Binder variants against ADP-ribosylation/crystallin J1

The target is bacterial ADP-ribosylation/crystallin J1.

Target sequence: MRHEPEALLLYRPVNQQELDLIAASGWLRFPPRLPEQPIFYPVLHEDHAARIARNWNVPYYGVGYVLRFAIDADYADTFPVQNVGLPGHNELWVPAEELAEFNRHIIGQIEVVSVFKAG

Starting binder sequence: SKYKNLMDKLRDIRKNQKLSPEVDKRIFSLADAYDITMEDDSLSEKEKDEKVKDAIKKAVHQLKIILKRPKKTSPDHKMVKILIELNEKALAQ

This is the structural model for those sequences.
């Protein structure tokens, strides 16, 4: 009997540089973390990602994008979910060294669902 | 709120110090959680204090993970220590 993967939708606020790297992968994977970035933080809710993109990425980088992607739900359960102070502000804490494996469990393509710009 | 002084200090640090993007994002997220919590009229003052306390604890945890990276890959290492101390002092009050 073939196992059908259950999918969890996750979101990621990104700047232009990270977006370009994701596009270069064919929309299949997130880039490796820099040495100073020990954790990859996908978030569980689109509106949380949008707040970060609009209110943090835009002031910091001039532009913010919200990405959406699906991941194998059983695999995602292996990471702790951290609530960062509000209902709906849940994120996974994926150690940088686990990101290559995390990428292999992404189902389909990473999609841009929102864009915010300075101005 | 008993955490207002902490938040004022954190906003001042973000404005006046060069924090790496990862550290700045964590402090932004804490201040944002505080602002939304304080604006939630459905919460009692005790509930607001508990939610902000939880957010501070999580920020400290995240900053401590960042601090564990080698110093050569953490250009704001000293500032991260200061941020942890400020948040821990607020939790102790």
């Amino acid at each position: 009997m073939r196992h059908e993967p259950e999918a969890l939708l996750l979101y990621r606020p990104v700047n232009q540089q990270e977006l370009d790297l994701i596009a270069a992968s064919g929309w299949l994977r997130f880039p490796p973390r820099l040495p100073e970035q020990p954790i990859f933080y996908p978030v569980l809710h689109e509106d949380h990602a949008a707040r970060i993109a609009r209110n943090w990425n835009v002031p910091y980088y001039g532009v913010g994008y919200v990405l959406r992607f699906a991941i194998d739900a059983d695999y995602a359960d292996t990471f702790p979910v951290q609530n960062v102070g509000l209902p709906g502000h849940n994120e996974l804490w994926v150690p940088a060294e686990e990101l290559a494996e995390f990428n292999r469990h992404i189902i389909g393509q990473i999609e841009v669902v929102s864009v915010f710009k300075a101005g | 709120s008993k955490y207002k002084n902490l938040m004022d200090k954190l906003r001042d640090i973000r404005k006046n110090q060069k924090l790496s993007p990862e550290v700045d994002k964590r402090i932004f997220s804490l201040a944002d959680a505080y602002d939304i919590t304080m604006e939630d009229d459905s919460l009692s003052e005790k509930e607001k204090d508990e939610k902000v306390k939880d957010a501070i604890k999580k920020a400290v945890h995240q900053l401590k993970i960042i601090l564990k990276r080698p110093k050569k890959t953490s250009p704001d290492h000293k500032m991260v220590k200061i941020l942890i101390e400020l948040n821990e002092k607020a939790l102790a009050q």

All structures and binding outcomes here are computed predictions, not measurements.

1. Q: Does the binder mutation D32N weaken or strengthen predicted binding to the target? A: It weakens it greatly. D32, on the binder's helix 2, forms a salt bridge with target R51, and with asparagine there the binder cannot be placed reliably. Asparagine has nearly the same shape but no charge, which suggests that the negative charge is what matters. The starting design remains the current lead.

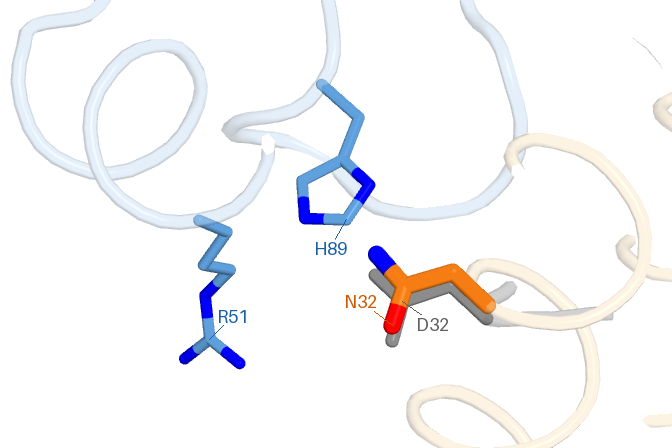
Close-up of D32N, with the old side chain in gray, the new one in orange, and target R51 and H89 in blue. Each close-up shows one of several predicted models, with close polar atoms joined by dashes; the discussion ignores those that don't recur across predictions.

2. Q: Does the L19F variant weaken or strengthen the modelled association with the target? A: It does neither, and L19 stays. Leucine and phenylalanine in this binder loop both make a backbone hydrogen bond to target Y60. A contact made through the backbone probably has little to gain from a larger side chain.

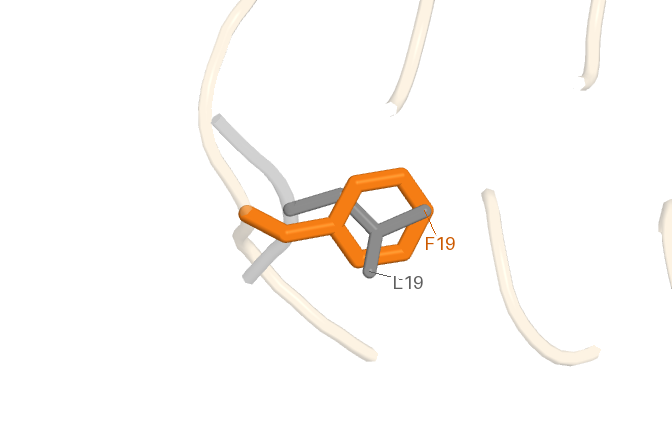
Close-up of L19F, with no target residue near enough to be drawn.

3. Q: Would K25M strengthen how the binder grips the target? A: Yes, predicted binding strengthens, and this variant becomes the current lead. K25 on helix 2 rests against target W56, but its positive charge lies near that of target R12. Methionine keeps the W56 contact with a flexible, uncharged chain, so relief of repulsion is a plausible reason for the gain.

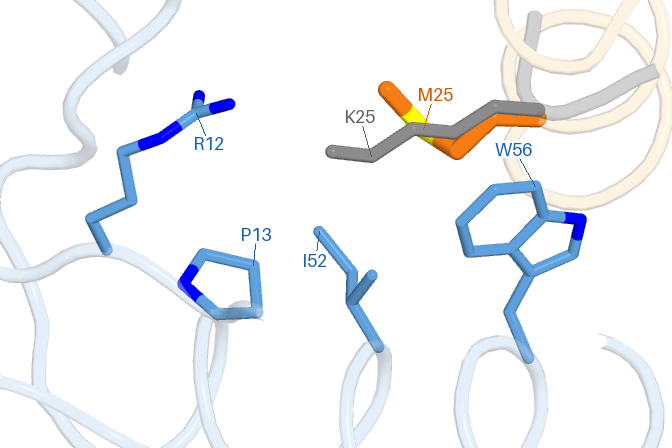
Close-up of K25M with target R12, P13, I52 and W56.

4. Q: Do F28V and R69I together undermine what the current lead already does well? A: Yes, predicted binding weakens, and neither is kept. On helix 2, F28 lies against target N55 and W56, whereas the smaller valine touches I52 and W56. On helix 3, isoleucine still meets target P38 but cannot make arginine's hydrogen bond to its backbone. The binder shifts, gaining other contacts with target W56 while its P21 leaves W56 and Y60. Either mutation, or both, could be responsible.

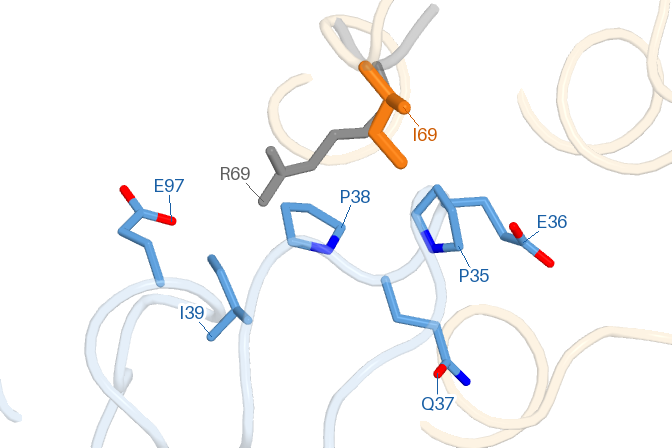
Close-up of R69I with target P38, I39, E97 and nearby residues.

5. Q: What consequence does S20Q have for binding? A: Essentially none is predicted, so S20 stays. This loop serine only grazes target Y60, and the longer glutamine merely brushes E36 and Y60. Binder M25 picks up a contact with target I52, without evident benefit.

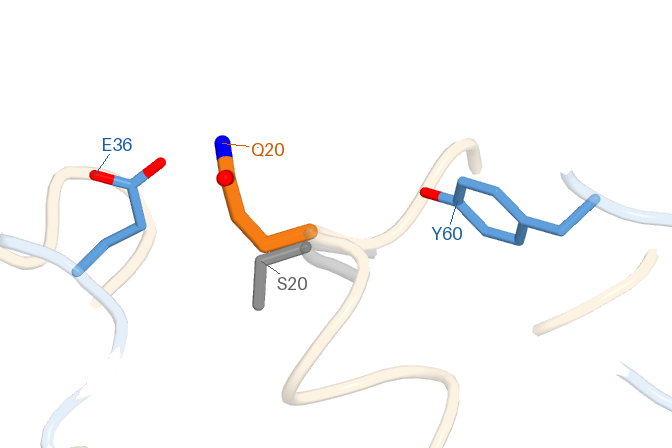
Close-up of S20Q with target E36 and Y60.

6. Q: How does the variant with S20A and M25K fare against the current lead? A: It fares worse in the prediction and is set aside. Alanine, like serine, hardly reaches target Y60, and lysine, like methionine, lies against target W56. Elsewhere, hydrogen bonds disappear from binder K58 to the target N83 backbone and from binder Q62 to target E91. The result agrees with the preference for methionine in variant 3, although S20A is not tested alone.

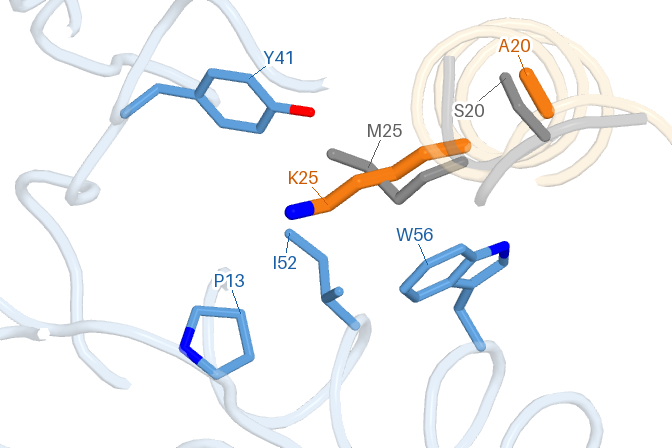
Close-up of M25K and S20A with target P13, Y41, I52 and W56.

7. Q: Does Q62N weaken or strengthen predicted binding? A: It strengthens it, and N62 joins M25 in the current lead. On helix 3, glutamine hydrogen-bonds to target E91, while the shorter asparagine bonds to the backbone of target N83. Both touch target W93. Binder S29 and A55 now meet target V84 and G85, respectively, although some other contacts lapse. The shorter amide may let the binder settle more closely against this target loop.

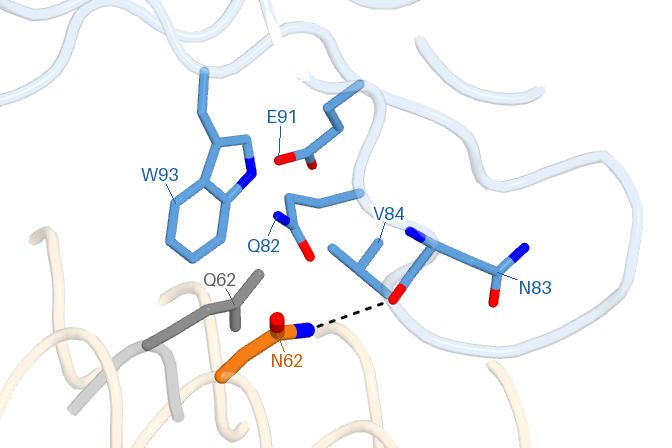
Close-up of Q62N with target Q82, N83, V84, E91 and W93.

8. Q: Does the variant with M25K and S29L weaken or strengthen the modelled association? A: It strengthens it, and both mutations enter the current lead. On helix 2, the small, polar S29 touches target V84, while leucine reaches target I52, a suitably hydrophobic partner. Lysine keeps methionine's contacts with target I52 and W56 but returns a positive charge near R12. Since variant 3 favors methionine, leucine may be outweighing a cost from lysine, though S29L is not tested alone.

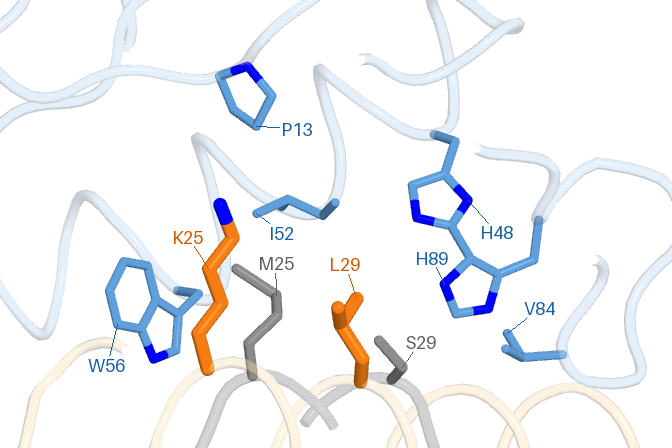
Close-up of M25K and S29L with target I52, W56, V84 and nearby residues.

9. Q: Would L29P strengthen the binder's grip? A: No, the predicted grip is far weaker, and L29 stays. Proline touches target V84 instead of I52, and the binder moves, pulling its P21 off target W56 and Y60 and its K25 off W56. Proline cannot donate the backbone hydrogen bond a helix relies on, so it probably distorts helix 2 as well as removing leucine's packing.

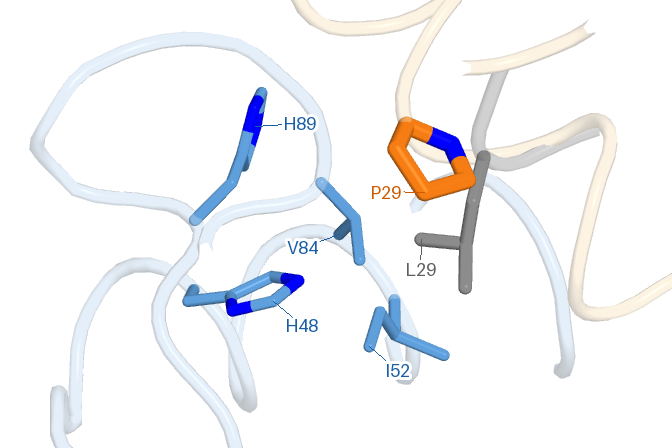
Close-up of L29P with target H48, I52, V84 and H89.

10. Q: Does R26L undermine what the current lead already does well? A: Yes, predicted binding falls sharply, and R26 stays. This helix 2 arginine lies against target Y41 and forms a salt bridge with target E91, while leucine finds no lasting partner. Binder N62 also loses its packing with target Y41, and binder I65 with target I39. Hydrophobic bulk apparently cannot replace arginine's reach and charge.

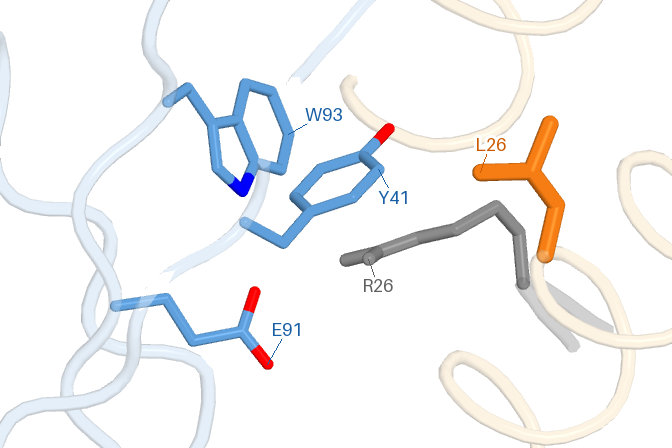
Close-up of R26L with target Y41, E91 and W93.

11. Q: What consequence does R26T have for binding? A: Predicted binding becomes much weaker, so the current lead stands. Threonine keeps neither the salt bridge to target E91 nor the contact with Y41, and binder N62 again loses its packing against that tyrosine. A short polar group seems no more able than leucine to stand in for arginine.

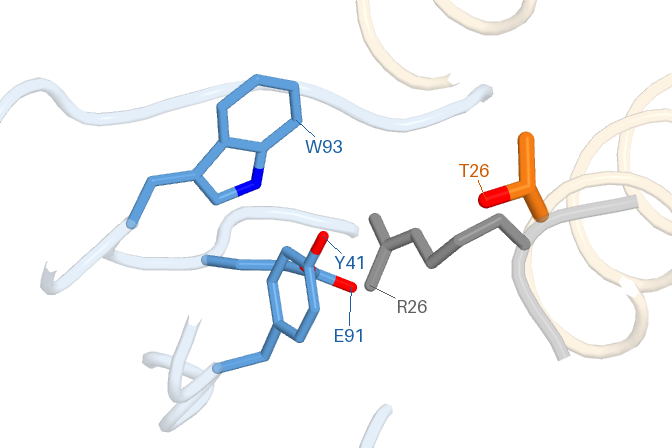
Close-up of R26T with target Y41, E91 and W93.

12. Q: How does the variant with R26L and N62Q fare against the current lead? A: It is predicted to fare far worse and is dropped. Leucine again gives up arginine's contacts with target Y41 and E91. Glutamine at 62 stays against target W93 but hydrogen-bonds to Q82 instead of Y41. R26L alone already causes a large loss, and the longer amide does not rescue it.

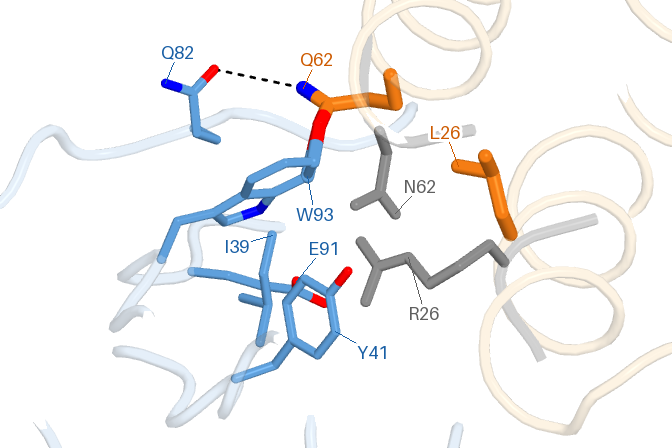
Close-up of N62Q and R26L with target I39, Y41, Q82, E91 and W93.

13. Q: Does N62V weaken or strengthen predicted binding? A: It weakens it, and N62 stays. In the current lead, asparagine hydrogen-bonds to target Y41 and touches both Y41 and W93. Valine, whose side chain cannot hydrogen-bond, keeps only W93. Together with variant 7, this suggests that the position suits a side chain that is both short and polar.

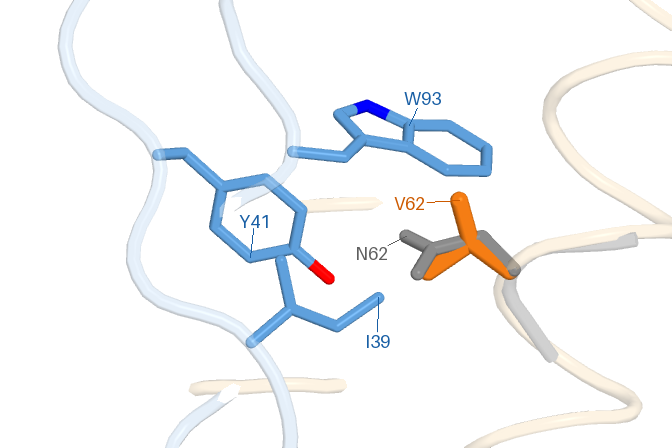
Close-up of N62V with target I39, Y41 and W93.

14. Q: Does the D32R variant weaken or strengthen the modelled association? A: It weakens it severely, and D32 stays. Aspartate sits against target R51 in a salt bridge, whereas the arginine variant yields no trustworthy arrangement of the complex. Two facing arginines would be expected to repel, but neutral asparagine also does badly, so losing the negative charge may be explanation enough.

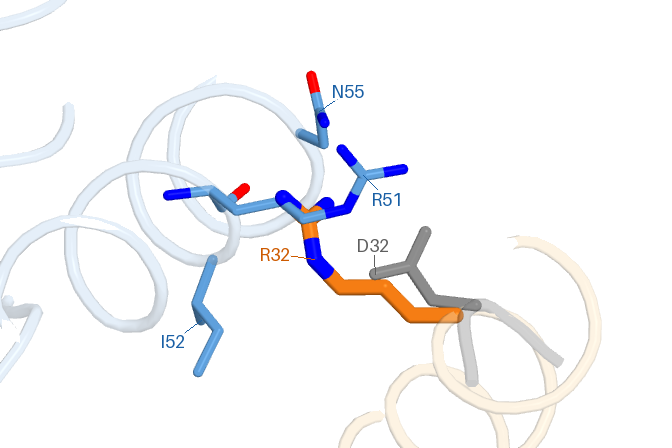
Close-up of D32R, laid onto the earlier design's pose, with target R51, I52 and N55.

15. Q: Would E22D strengthen how the binder grips the target? A: No, predicted binding stays roughly where it was, and E22 is retained. On helix 2, glutamate touches target Y41, while the shorter aspartate meets target Q37 and forms a salt bridge with R33. The exchange appears about even, so a new salt bridge need not bring a net gain.

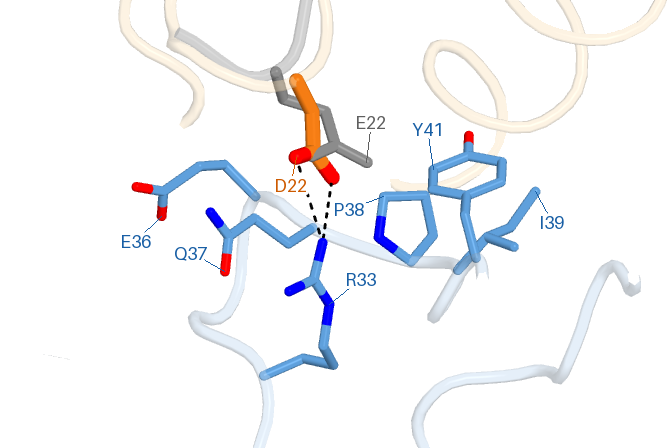
Close-up of E22D with target R33, Q37, Y41 and nearby residues.

16. Q: Does P21F undermine what the current lead already does well? A: No, it keeps pace in the prediction, though it is not carried forward. Proline at the start of helix 2 rests on target W56 and Y60, and phenylalanine extends that contact to Y61. Other helix 2 contacts form, but on helix 3, H61 loses target W93 and N62 loses target Y41. Gains on one helix may offset losses on the other.

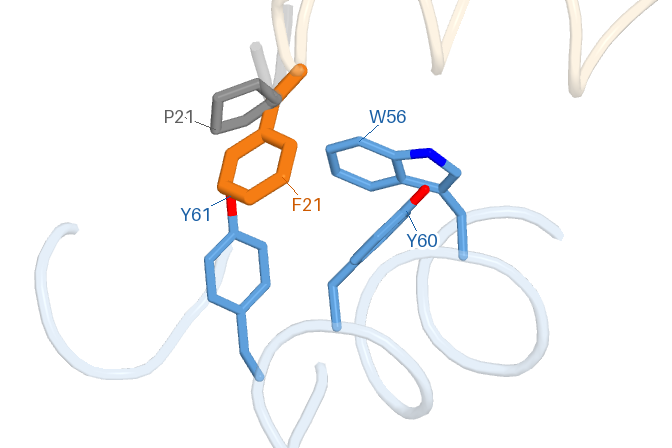
Close-up of P21F with target W56, Y60 and Y61.

17. Q: What consequence does T73G have for binding? A: Predicted binding is about unchanged, and T73 stays. This loop threonine only skims target P35 and E36, and glycine makes no consistent contact. The side chain seems to offer little that could be missed.

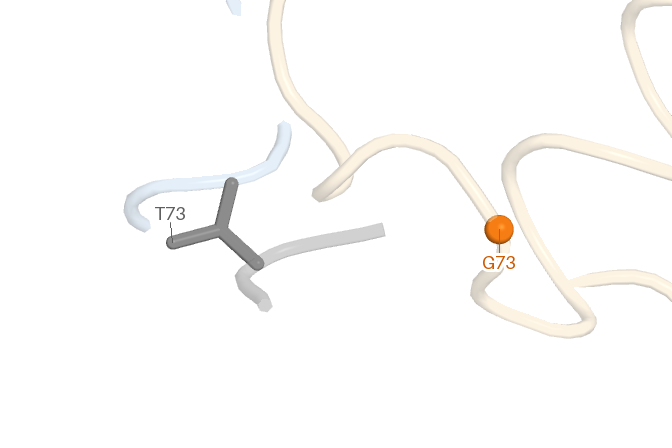
Close-up of T73G, with the old binder laid onto the new pose and no target residue near enough to be drawn.

18. Q: How does the P70L variant fare against the current lead? A: It fares better in the prediction and takes over as the current lead. Proline, in the loop after helix 3, has no regular target partner, while leucine reaches target P38. Binder F28, L29 and A55 also gain contacts with target I52, V84 and G85, respectively, though H61 loses target W93 and N62 loses target Y41. Covering the nonpolar ring of P38 plausibly helps, as may a less constrained loop.

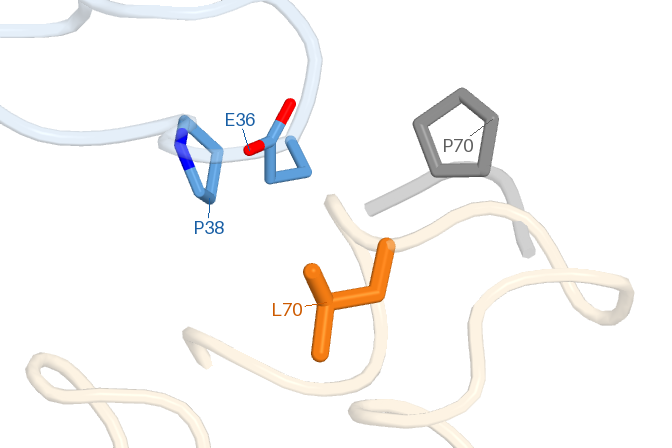
Close-up of P70L, with the old binder laid onto the new pose, beside target E36 and P38.

19. Q: Do R26M and A33M together weaken or strengthen predicted binding? A: They weaken it greatly, and neither is kept. Methionine at 26 is long but uncharged, and holds neither target Y41 nor E91. Further along helix 2, A33 touches target G85 and L86, while methionine keeps only G85. The loss resembles those of the other R26 replacements, but the two mutations' shares cannot be separated.

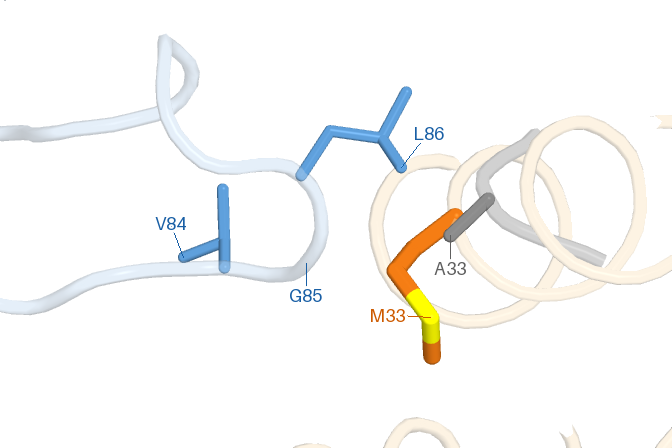
Close-up of A33M with target V84, G85 and L86.

The best design overall is variant 18, which is predicted to bind far better than the start. It carries S29L, Q62N and P70L, with position 25 back at its original lysine.

Final binder sequence: SKYKNLMDKLRDIRKNQKLSPEVDKRIFLLADAYDITMEDDSLSEKEKDEKVKDAIKKAVHNLKIILKRLKKTSPDHKMVKILIELNEKALAQ

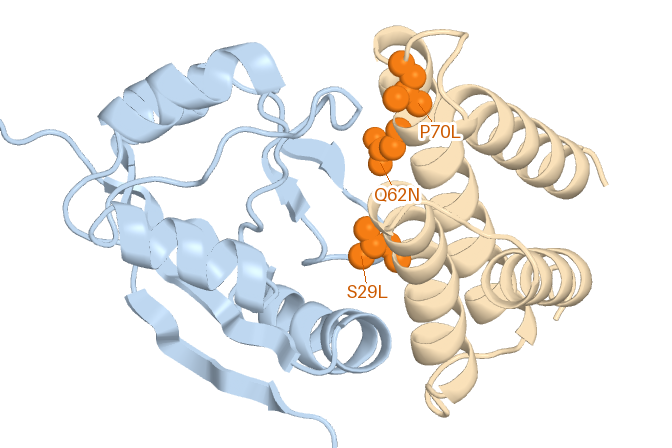
The whole final complex, with the target in pale blue, the binder in pale orange, and side chains that differ from the start as orange spheres.

Against this target, the predictions favor two charged anchors on the binder's helix 2: arginine at 26 for target E91 and Y41, and aspartate at 32 for target R51. Between them, the best design sets hydrophobic F28 against target I52, N55 and W56, and L29 against I52 and V84, although support for these comes partly from paired mutations. Beyond that helix, the predictions favor a short amide at 62, beside target N83 and W93, and leucine at 70 to cover target P38. At 25, near target R12, uncharged methionine does better than lysine when changed alone, but it is untested alongside L29.

The predictions argue against removing either anchor's charge, putting proline at 29, using valine or glutamine at 62, or combining F28V with R69I. The single mutations tried at binder positions 19, 20, 21, 22 and 73 leave predicted binding about level, so these sites appear to allow more freedom.